Designing a minibinder for a bacterial mechanosensitive channel protein

A tryptophan sits on a helix at the centre of this site, with hydrophobic side chains beside it and acidic ones around the edge. It belongs to our target, a bacterial protein of the mechanosensitive ion channel family.

Target sequence: MNPKYGHEVAQAMEDRTEQRDAVIRKAVEETLHPAKIREVRVRESEDHYGDPIYRVDIVLGRDDEKLDTQKAINLWDAVMESLEREGFEVRFPIFTFMTPSEAENEAA

Starting minibinder, 78 residues: RPFFSEEQIAELAENMRGFSPFQLLFIFANARRNGQEPLLALVAAALREKGIDVEEVGDNVMAIARAYFAERAEARRQ

Predicted complex (target, then binder):
């Protein structure tokens, strides 16, 4: 196998993953507006039954950032419909909200 | 740290009857994952009022949520 072809395929897969993650981030940001979001981290995973999920970590902009709970309960709809509309694999997102301090501690 | 704060739980409880089944399942799944029992009881009651008996399905609440999403996706295609 030509290493050049292998690199080009790997780059295309990374680009598609970045596009998927951007779709998820945009859906989260729009849904939770005006709450400030510092970062949205997406990982592929499985639930207890082996079904594929997205683990979505939402790092808030401030340790005291407030969330509108009635907006947050729309996150399944917002994220899953956006993924479907943009042609990405639809999986249930499992959300974790973190403060910046919490996210820093986990990175250590 | 609980997924829903005490303030958020009070807000959810005040508005519980106005939420859709899919929203209620979101609340249920997250409350269960994080061991927030008082909220779980409230959501279970609200789901029961909408014809969804989570006690009967037990650990299969995500299967119910998947079915609701699939049904809505099918409706969008027609």
């Amino acid at each position: 196998m030509n290493p050049k072809y292998g690199h080009e395929v790997a780059q295309a897969m990374e680009d598609r993953t970045e596009q998927r993650d951007a779709v998820i981030r945009k859906a989260v940001e729009e849904t939770l507006h005006p709450a400030k979001i510092r970062e949205v981290r997406v990982r592929e995973s499985e639930d207890h039954y082996g079904d594929p999920i997205y683990r979505v970590d939402i790092v808030l902009g401030r340790d005291d950032e407030k969330l509108d709970t009635q907006k947050a309960i729309n996150l399944w709809d917002a994220v899953m419909e956006s993924l479907e509309r943009e042609g990405f694999e639809v999986r249930f997102p499992i959300f974790t909200f973190m403060t910046p301090s919490e996210a820093e501690n986990e990175a250590a | 740290r609980p997924f829903f704060s005490e303030e958020q739980i009070a807000e959810l409880a005040e508005n519980m009857r106005g939420f859709s089944p899919f929203q209620l399942l979101f609340i249920f799944a997250n409350a269960r994952r994080n061991g927030q029992e008082p909220l779980l009881a409230l959501v279970a009651a609200a789901l029961r009022e909408k014809g969804i008996d989570v006690e009967e399905v037990g650990d299969n609440v995500m299967a119910i949520a998947r079915a609701y999403f699939a049904e809505r996706a099918e409706a969008r295609r027609q």

Every structure and binding outcome here is a computed prediction, and none comes from an experiment. Each step makes one or two mutations in the binder and compares the variant with the incumbent, the best design so far.

1. Q: With phenylalanine 22 to aspartate and asparagine 60 to glutamate, does the binder still hold on as well? A: No, its predicted hold is far weaker. Phe22, on binder helix 2, lies against the target's Trp76, Asp77 and Phe92, while Asn60 grazes target Tyr49. The variant cannot be placed reliably. Trading a ring for an acid beside Asp77 is plausibly costly, but the mutations cannot be separated.

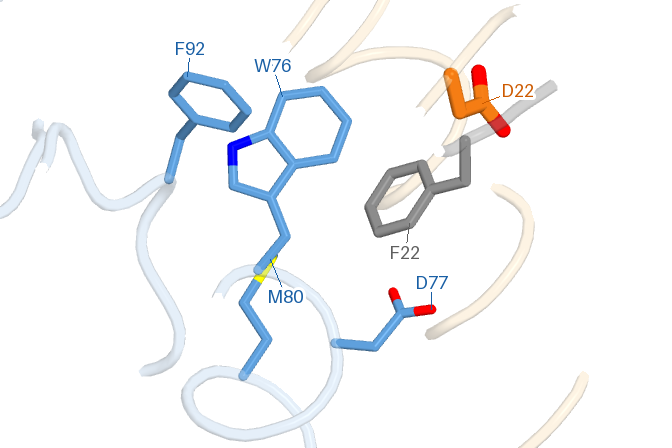
Phenylalanine 22 to aspartate, with the old side chain gray, the new one orange, and target Trp76, Asp77, Met80 and Phe92 blue. In every panel, a dashed line is a polar contact in that particular model; some don't hold up in repeat predictions, and the text doesn't count them.

2. Q: How do glutamine 8 to asparagine and isoleucine 27 to valine affect predicted binding? A: Negatively. Both side chains shorten. Position 8 loses its hydrogen bond to target Thr69, and position 27 now hardly reaches target Ile73, suggesting that length matters at one or both.

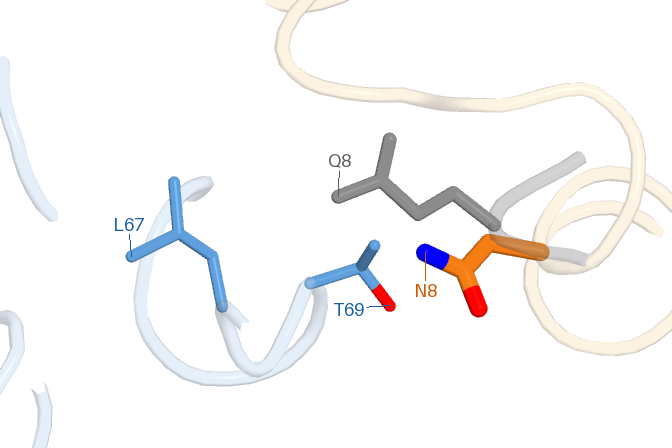
Glutamine 8 to asparagine, beside target Leu67 and Thr69.

3. Q: Is glutamate 11 to alanine, with asparagine 60 to leucine, an upgrade? A: No, a large predicted downgrade. Ala11 removes a negative charge near the target's Asp68, which might seem helpful, and Leu60 gives up only a faint contact with target Tyr49. The contacts do not explain this loss.

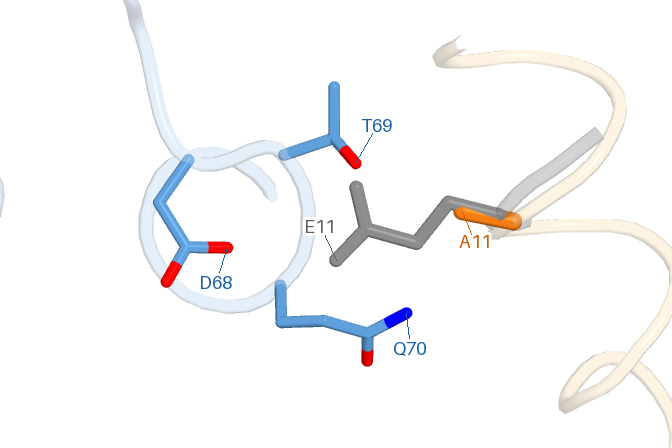
Glutamate 11 to alanine, near target Asp68, Thr69 and Gln70.

4. Q: Does the arginine 1 to glycine variant hold the target as well as before? A: Yes, about as well, in the prediction. A salt bridge to target Glu102 disappears, so this pairing at the chain's end seems to contribute little. The starting design remains the incumbent.

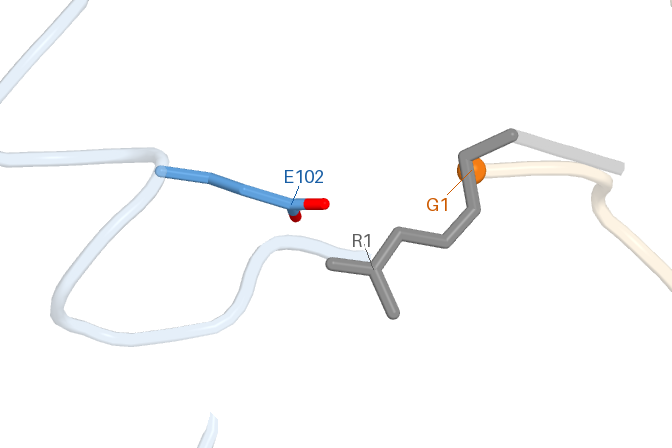
Arginine 1 to glycine, with target Glu102.

5. Q: What is the effect of glutamine 8 to glutamate and phenylalanine 26 to leucine? A: Strongly negative for predicted binding. Phe26 nestles among the target's Ala72, Ile73, Leu75, Trp76 and Phe95; leucine meets only Trp76 and Phe92, and the binder's Phe22 comes away from target Trp76 and Asp77. Glu8 adds a hydrogen bond to the backbone of target Leu67, so the lost ring is the likelier cause.

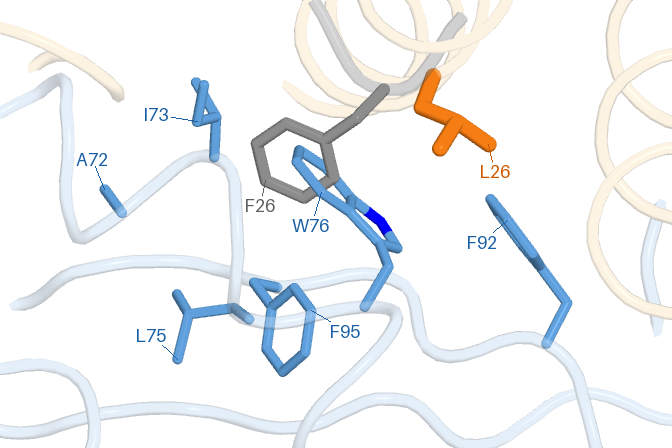
Phenylalanine 26 to leucine, among target Ala72, Ile73, Leu75, Trp76, Phe92 and Phe95.

6. Q: Are phenylalanine 4 to tyrosine and phenylalanine 19 to leucine an upgrade? A: No, a steep computed downgrade, with no dependable binding arrangement. Both sit in binder loops: Phe4 has no consistent partner, while Phe19 covers the target's Gln70 and Ile73. Shrinking that cover may hurt, though the tyrosine could also be responsible.

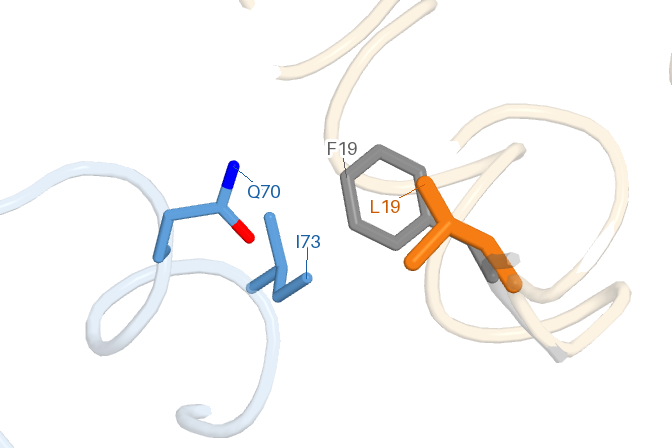
Phenylalanine 19 to leucine, beside target Gln70 and Ile73.

7. Q: After arginine 33 to glutamate and alanine 73 to leucine, does the binder hold on as well? A: Yes, and it is predicted to hold better. Arg33 rests on target Ile94. Glutamate keeps that contact and adds a salt bridge to target Arg55 and hydrogen bonds to target His48, despite approaching the target's acidic Asp47. On binder helix 4, Leu73 settles against target Glu84, which alanine scarcely reaches. Either may help, and both enter the incumbent.

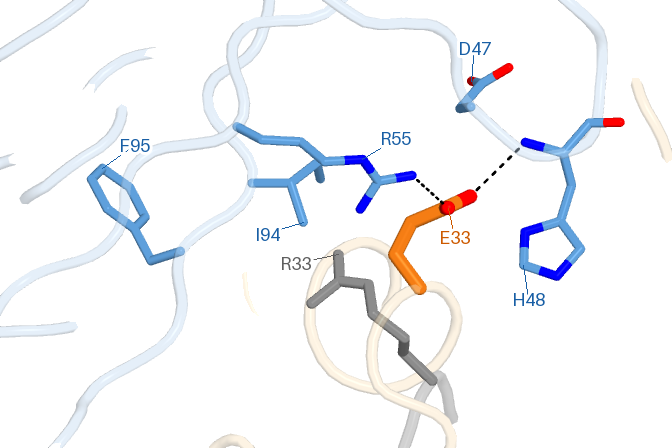
Arginine 33 to glutamate, with target Asp47, His48, Arg55 and Ile94.

8. Q: What is the effect of phenylalanine 19 to methionine and phenylalanine 26 to aspartate on modelled binding? A: Negative. Met19 keeps target Ile73 but loses Gln70. Asp26 leaves most of the hydrophobic pocket unfilled, touching the target's Trp76 and Phe92 and lying near its Asp77, where like charges probably repel.

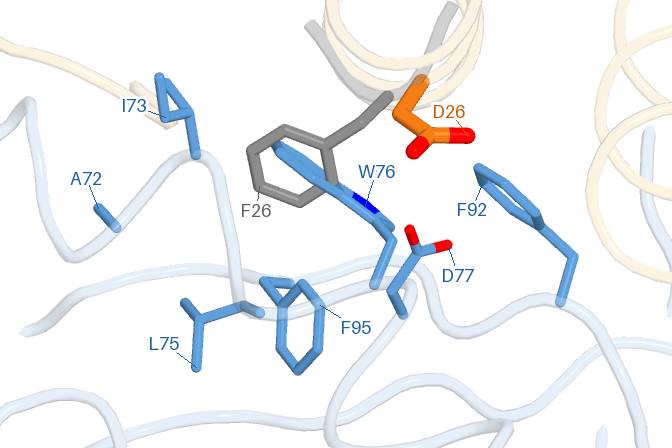
Phenylalanine 26 to aspartate, near target Ile73, Trp76, Asp77 and Phe92.

9. Q: Is glutamine 8 to glutamate, with alanine 29 to threonine, an upgrade? A: Yes, a predicted upgrade. In this incumbent Gln8 already hydrogen-bonds to the backbone of target Leu67; glutamate keeps the bond and fits more closely against that residue. Thr29, like alanine, touches target Trp76. Elsewhere, the binder's Arg1 settles onto target Leu60, Phe97 and Thr99. A snugger fit may explain the gain, though neither mutation is isolated. Both carry forward.

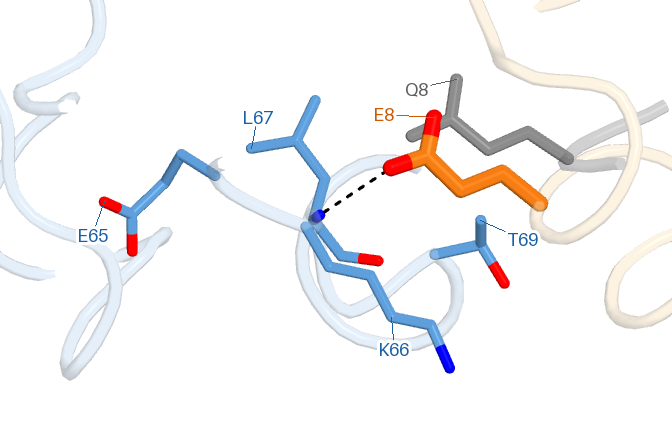
Glutamine 8 to glutamate, beside target Lys66, Leu67 and Thr69.

10. Q: With phenylalanine 3 to valine and phenylalanine 69 to methionine, is the hold as good as before? A: No, it is computed to be much weaker. Val3 only skims the target's Phe95 and Phe97, where the ring makes full contact. Met69 keeps target Met80 but loses Val90, and the binder's Arg1 loses its recent packing. Hydrophobic coverage shrinks in separate places, and either could matter.

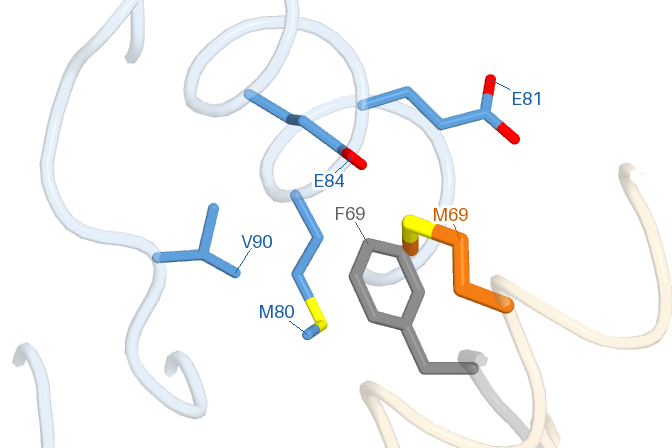
Phenylalanine 69 to methionine, with target Met80, Glu81, Glu84 and Val90.

11. Q: What is the effect of phenylalanine 26 to aspartate and asparagine 34 to isoleucine? A: Negative, by prediction. Asp26 hydrogen-bonds to the backbone of target Leu75 and Trp76 but loses Ala72 and Phe95. Ile34 trades hydrogen bonds with the target's Phe95 backbone and Thr96 for contact with its Phe97. Burying a charge and dropping those bonds could each cost something.

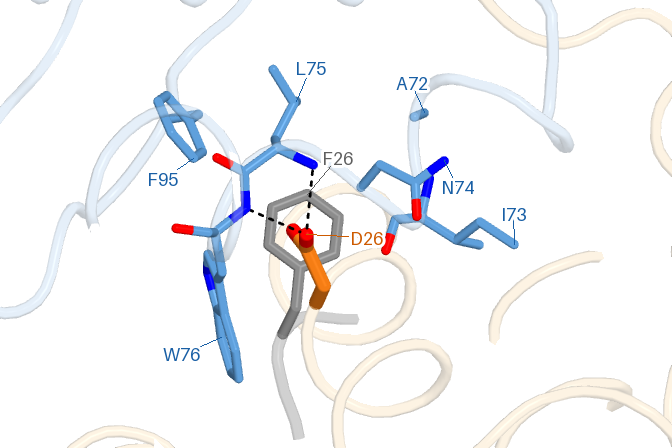
Phenylalanine 26 to aspartate, among target Ala72, Ile73, Leu75, Trp76 and Phe95.

12. Q: Are glutamate 8 to glutamine and glutamate 33 to arginine, both returns to the starting residue, an upgrade? A: No, a modelled downgrade. Gln8 loses target Leu67. Arg33 gains a hydrogen bond to the backbone of target Phe95 but gives up the links to target His48 and Arg55. Since the binder retains Thr29 and Leu73, at least one glutamate appears to earn its place.

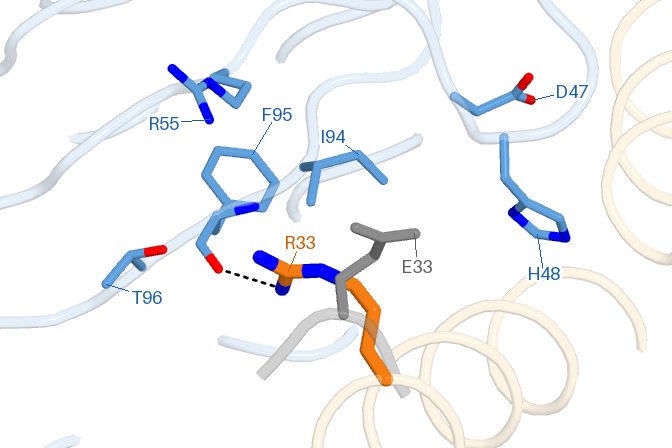
Glutamate 33 to arginine, near target His48, Arg55, Ile94 and Phe95.

13. Q: Does the proline 21 to arginine variant still hold on as well? A: Yes, and even better, the prediction says. Neither residue, early in binder helix 2, keeps a lasting contact with the target, so contacts do not explain the gain. A changed backbone preference or distant attraction to the acidic target is possible. Arg21 joins the incumbent.

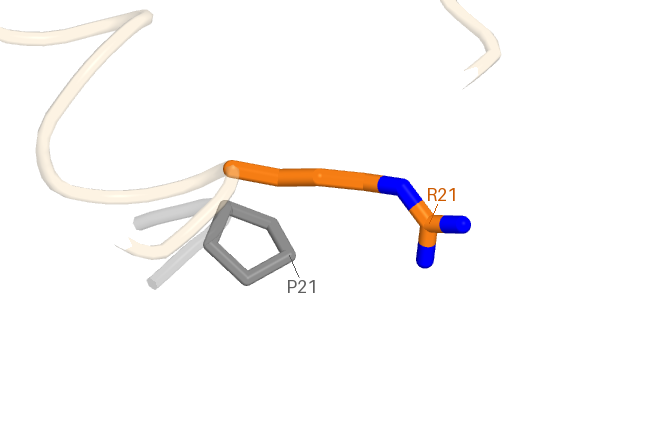
Proline 21 to arginine, with no target residue near enough to draw.

14. Q: How do phenylalanine 26 to leucine and asparagine 60 to phenylalanine affect predicted binding? A: Very negatively. Leu26 again meets only target Trp76 and Phe92, while the binder's Phe22 loses target Trp76 and Asp77, and its Gln23 loses a hydrogen bond to target Asn74. Phe60 cannot make the hydrogen bond that Asn60 now offers target Tyr49. Both losses may contribute.

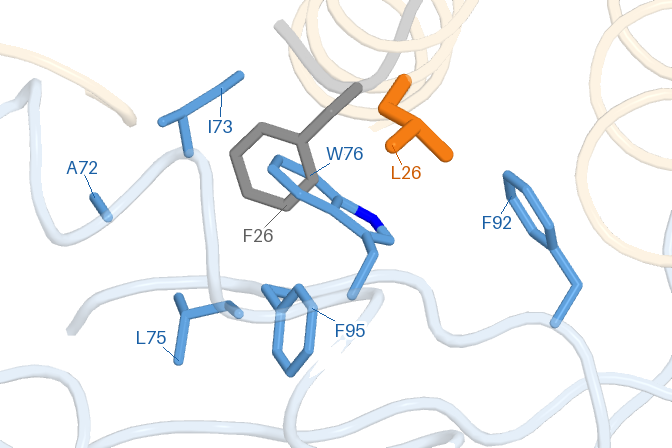
Phenylalanine 26 to leucine, with target Ile73, Leu75, Trp76, Phe92 and Phe95.

15. Q: Is arginine 1 to glycine, with asparagine 15 to lysine, an upgrade? A: No, a large expected downgrade. Gly1 keeps a backbone hydrogen bond to target Glu102 but sheds contacts with target Leu60, Phe97 and Thr99. Lys15, like asparagine, touches target Gln70. Arg1 lacks that packing in step 4, so it may have more to lose here, or the lysine may be at fault.

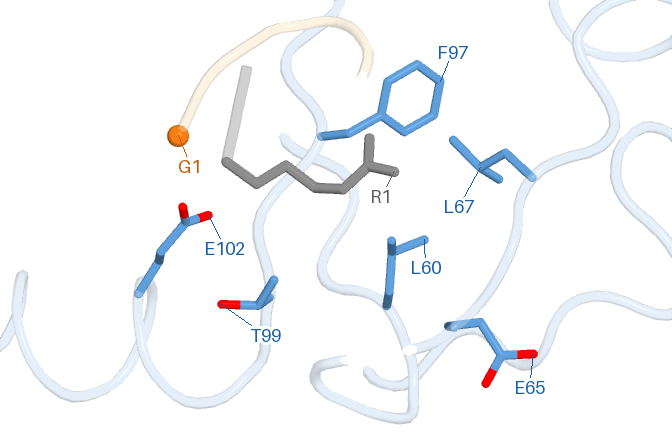
Arginine 1 to glycine, near target Leu60, Phe97, Thr99 and Glu102.

16. Q: With phenylalanine 26 to leucine and alanine 63 to valine, does the binder hold on as well? A: No, far less well in the model. Val63 makes fuller contact with target Tyr49, but Leu26 once more shifts to target Trp76 and Phe92, and the binder's Phe22 and Gln23 lose contacts. The recurring pattern suggests that the ring at 26 helps seat helix 2.

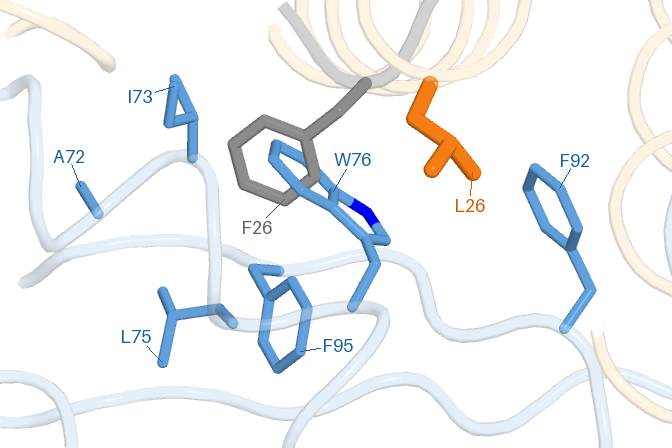
Phenylalanine 26 to leucine, beside target Ala72, Trp76, Phe92 and Phe95.

17. Q: What is the effect of arginine 72 to tyrosine? A: Strongly negative for computed binding. Arg72, on binder helix 4, lies along target Met80 and forms a salt bridge with target Asp77. Tyrosine offers instead a hydrogen bond to target Glu81. This mutation comes alone, and it suggests that the acidic patch prefers a long, positive side chain.

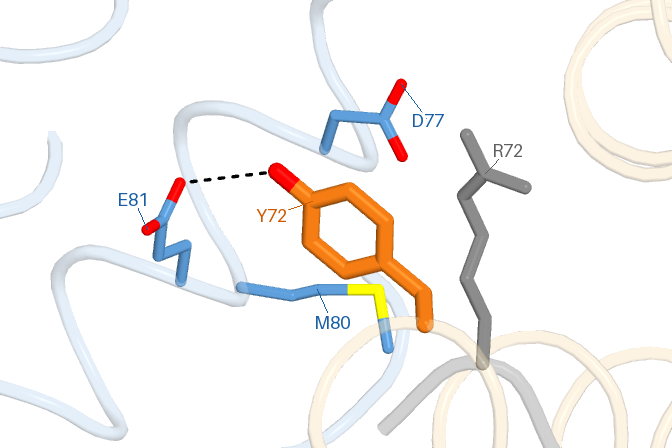
Arginine 72 to tyrosine, with target Asp77, Met80 and Glu81.

The best design is the incumbent from step 13, predicted to bind far better than the start, with a confidently modelled interface. It carries glutamine 8 to glutamate, proline 21 to arginine, alanine 29 to threonine, arginine 33 to glutamate and alanine 73 to leucine.

Final sequence: RPFFSEEEIAELAENMRGFSRFQLLFIFTNARENGQEPLLALVAAALREKGIDVEEVGDNVMAIARAYFAERLEARRQ

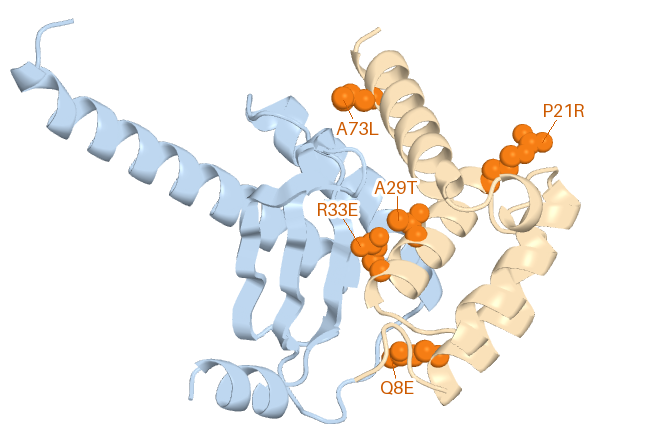
The final complex, with the target pale blue, the binder pale orange and side chains that differ from the start as orange spheres.

So what does this target want? The predictions favor an aromatic centre: binder Phe26 in the pocket beside target Trp76, flanked by Phe19 and Phe22, with binder Phe3 on target Phe95 and Phe97 and binder Phe69 over target Met80 and Val90. Every variant that replaces one of these rings fares worse, although each also carries a second mutation.

Around that centre, they favor complementary polar groups. Binder Arg72 facing target Asp77 has the most direct support. Glutamates at binder positions 33 and 8, reaching target Arg55 and the Leu67 backbone, are supported as a pair. The best design also keeps hydrogen-bonding asparagines at 34 and 60, and its Arg21 helps without a steady contact.

The predictions argue against leucine or aspartate at binder position 26, an acid at 22, and tyrosine at 72. They also counsel against trimming a side chain just because it seems dispensable in an earlier design, since its contacts can change as the rest of the binder does.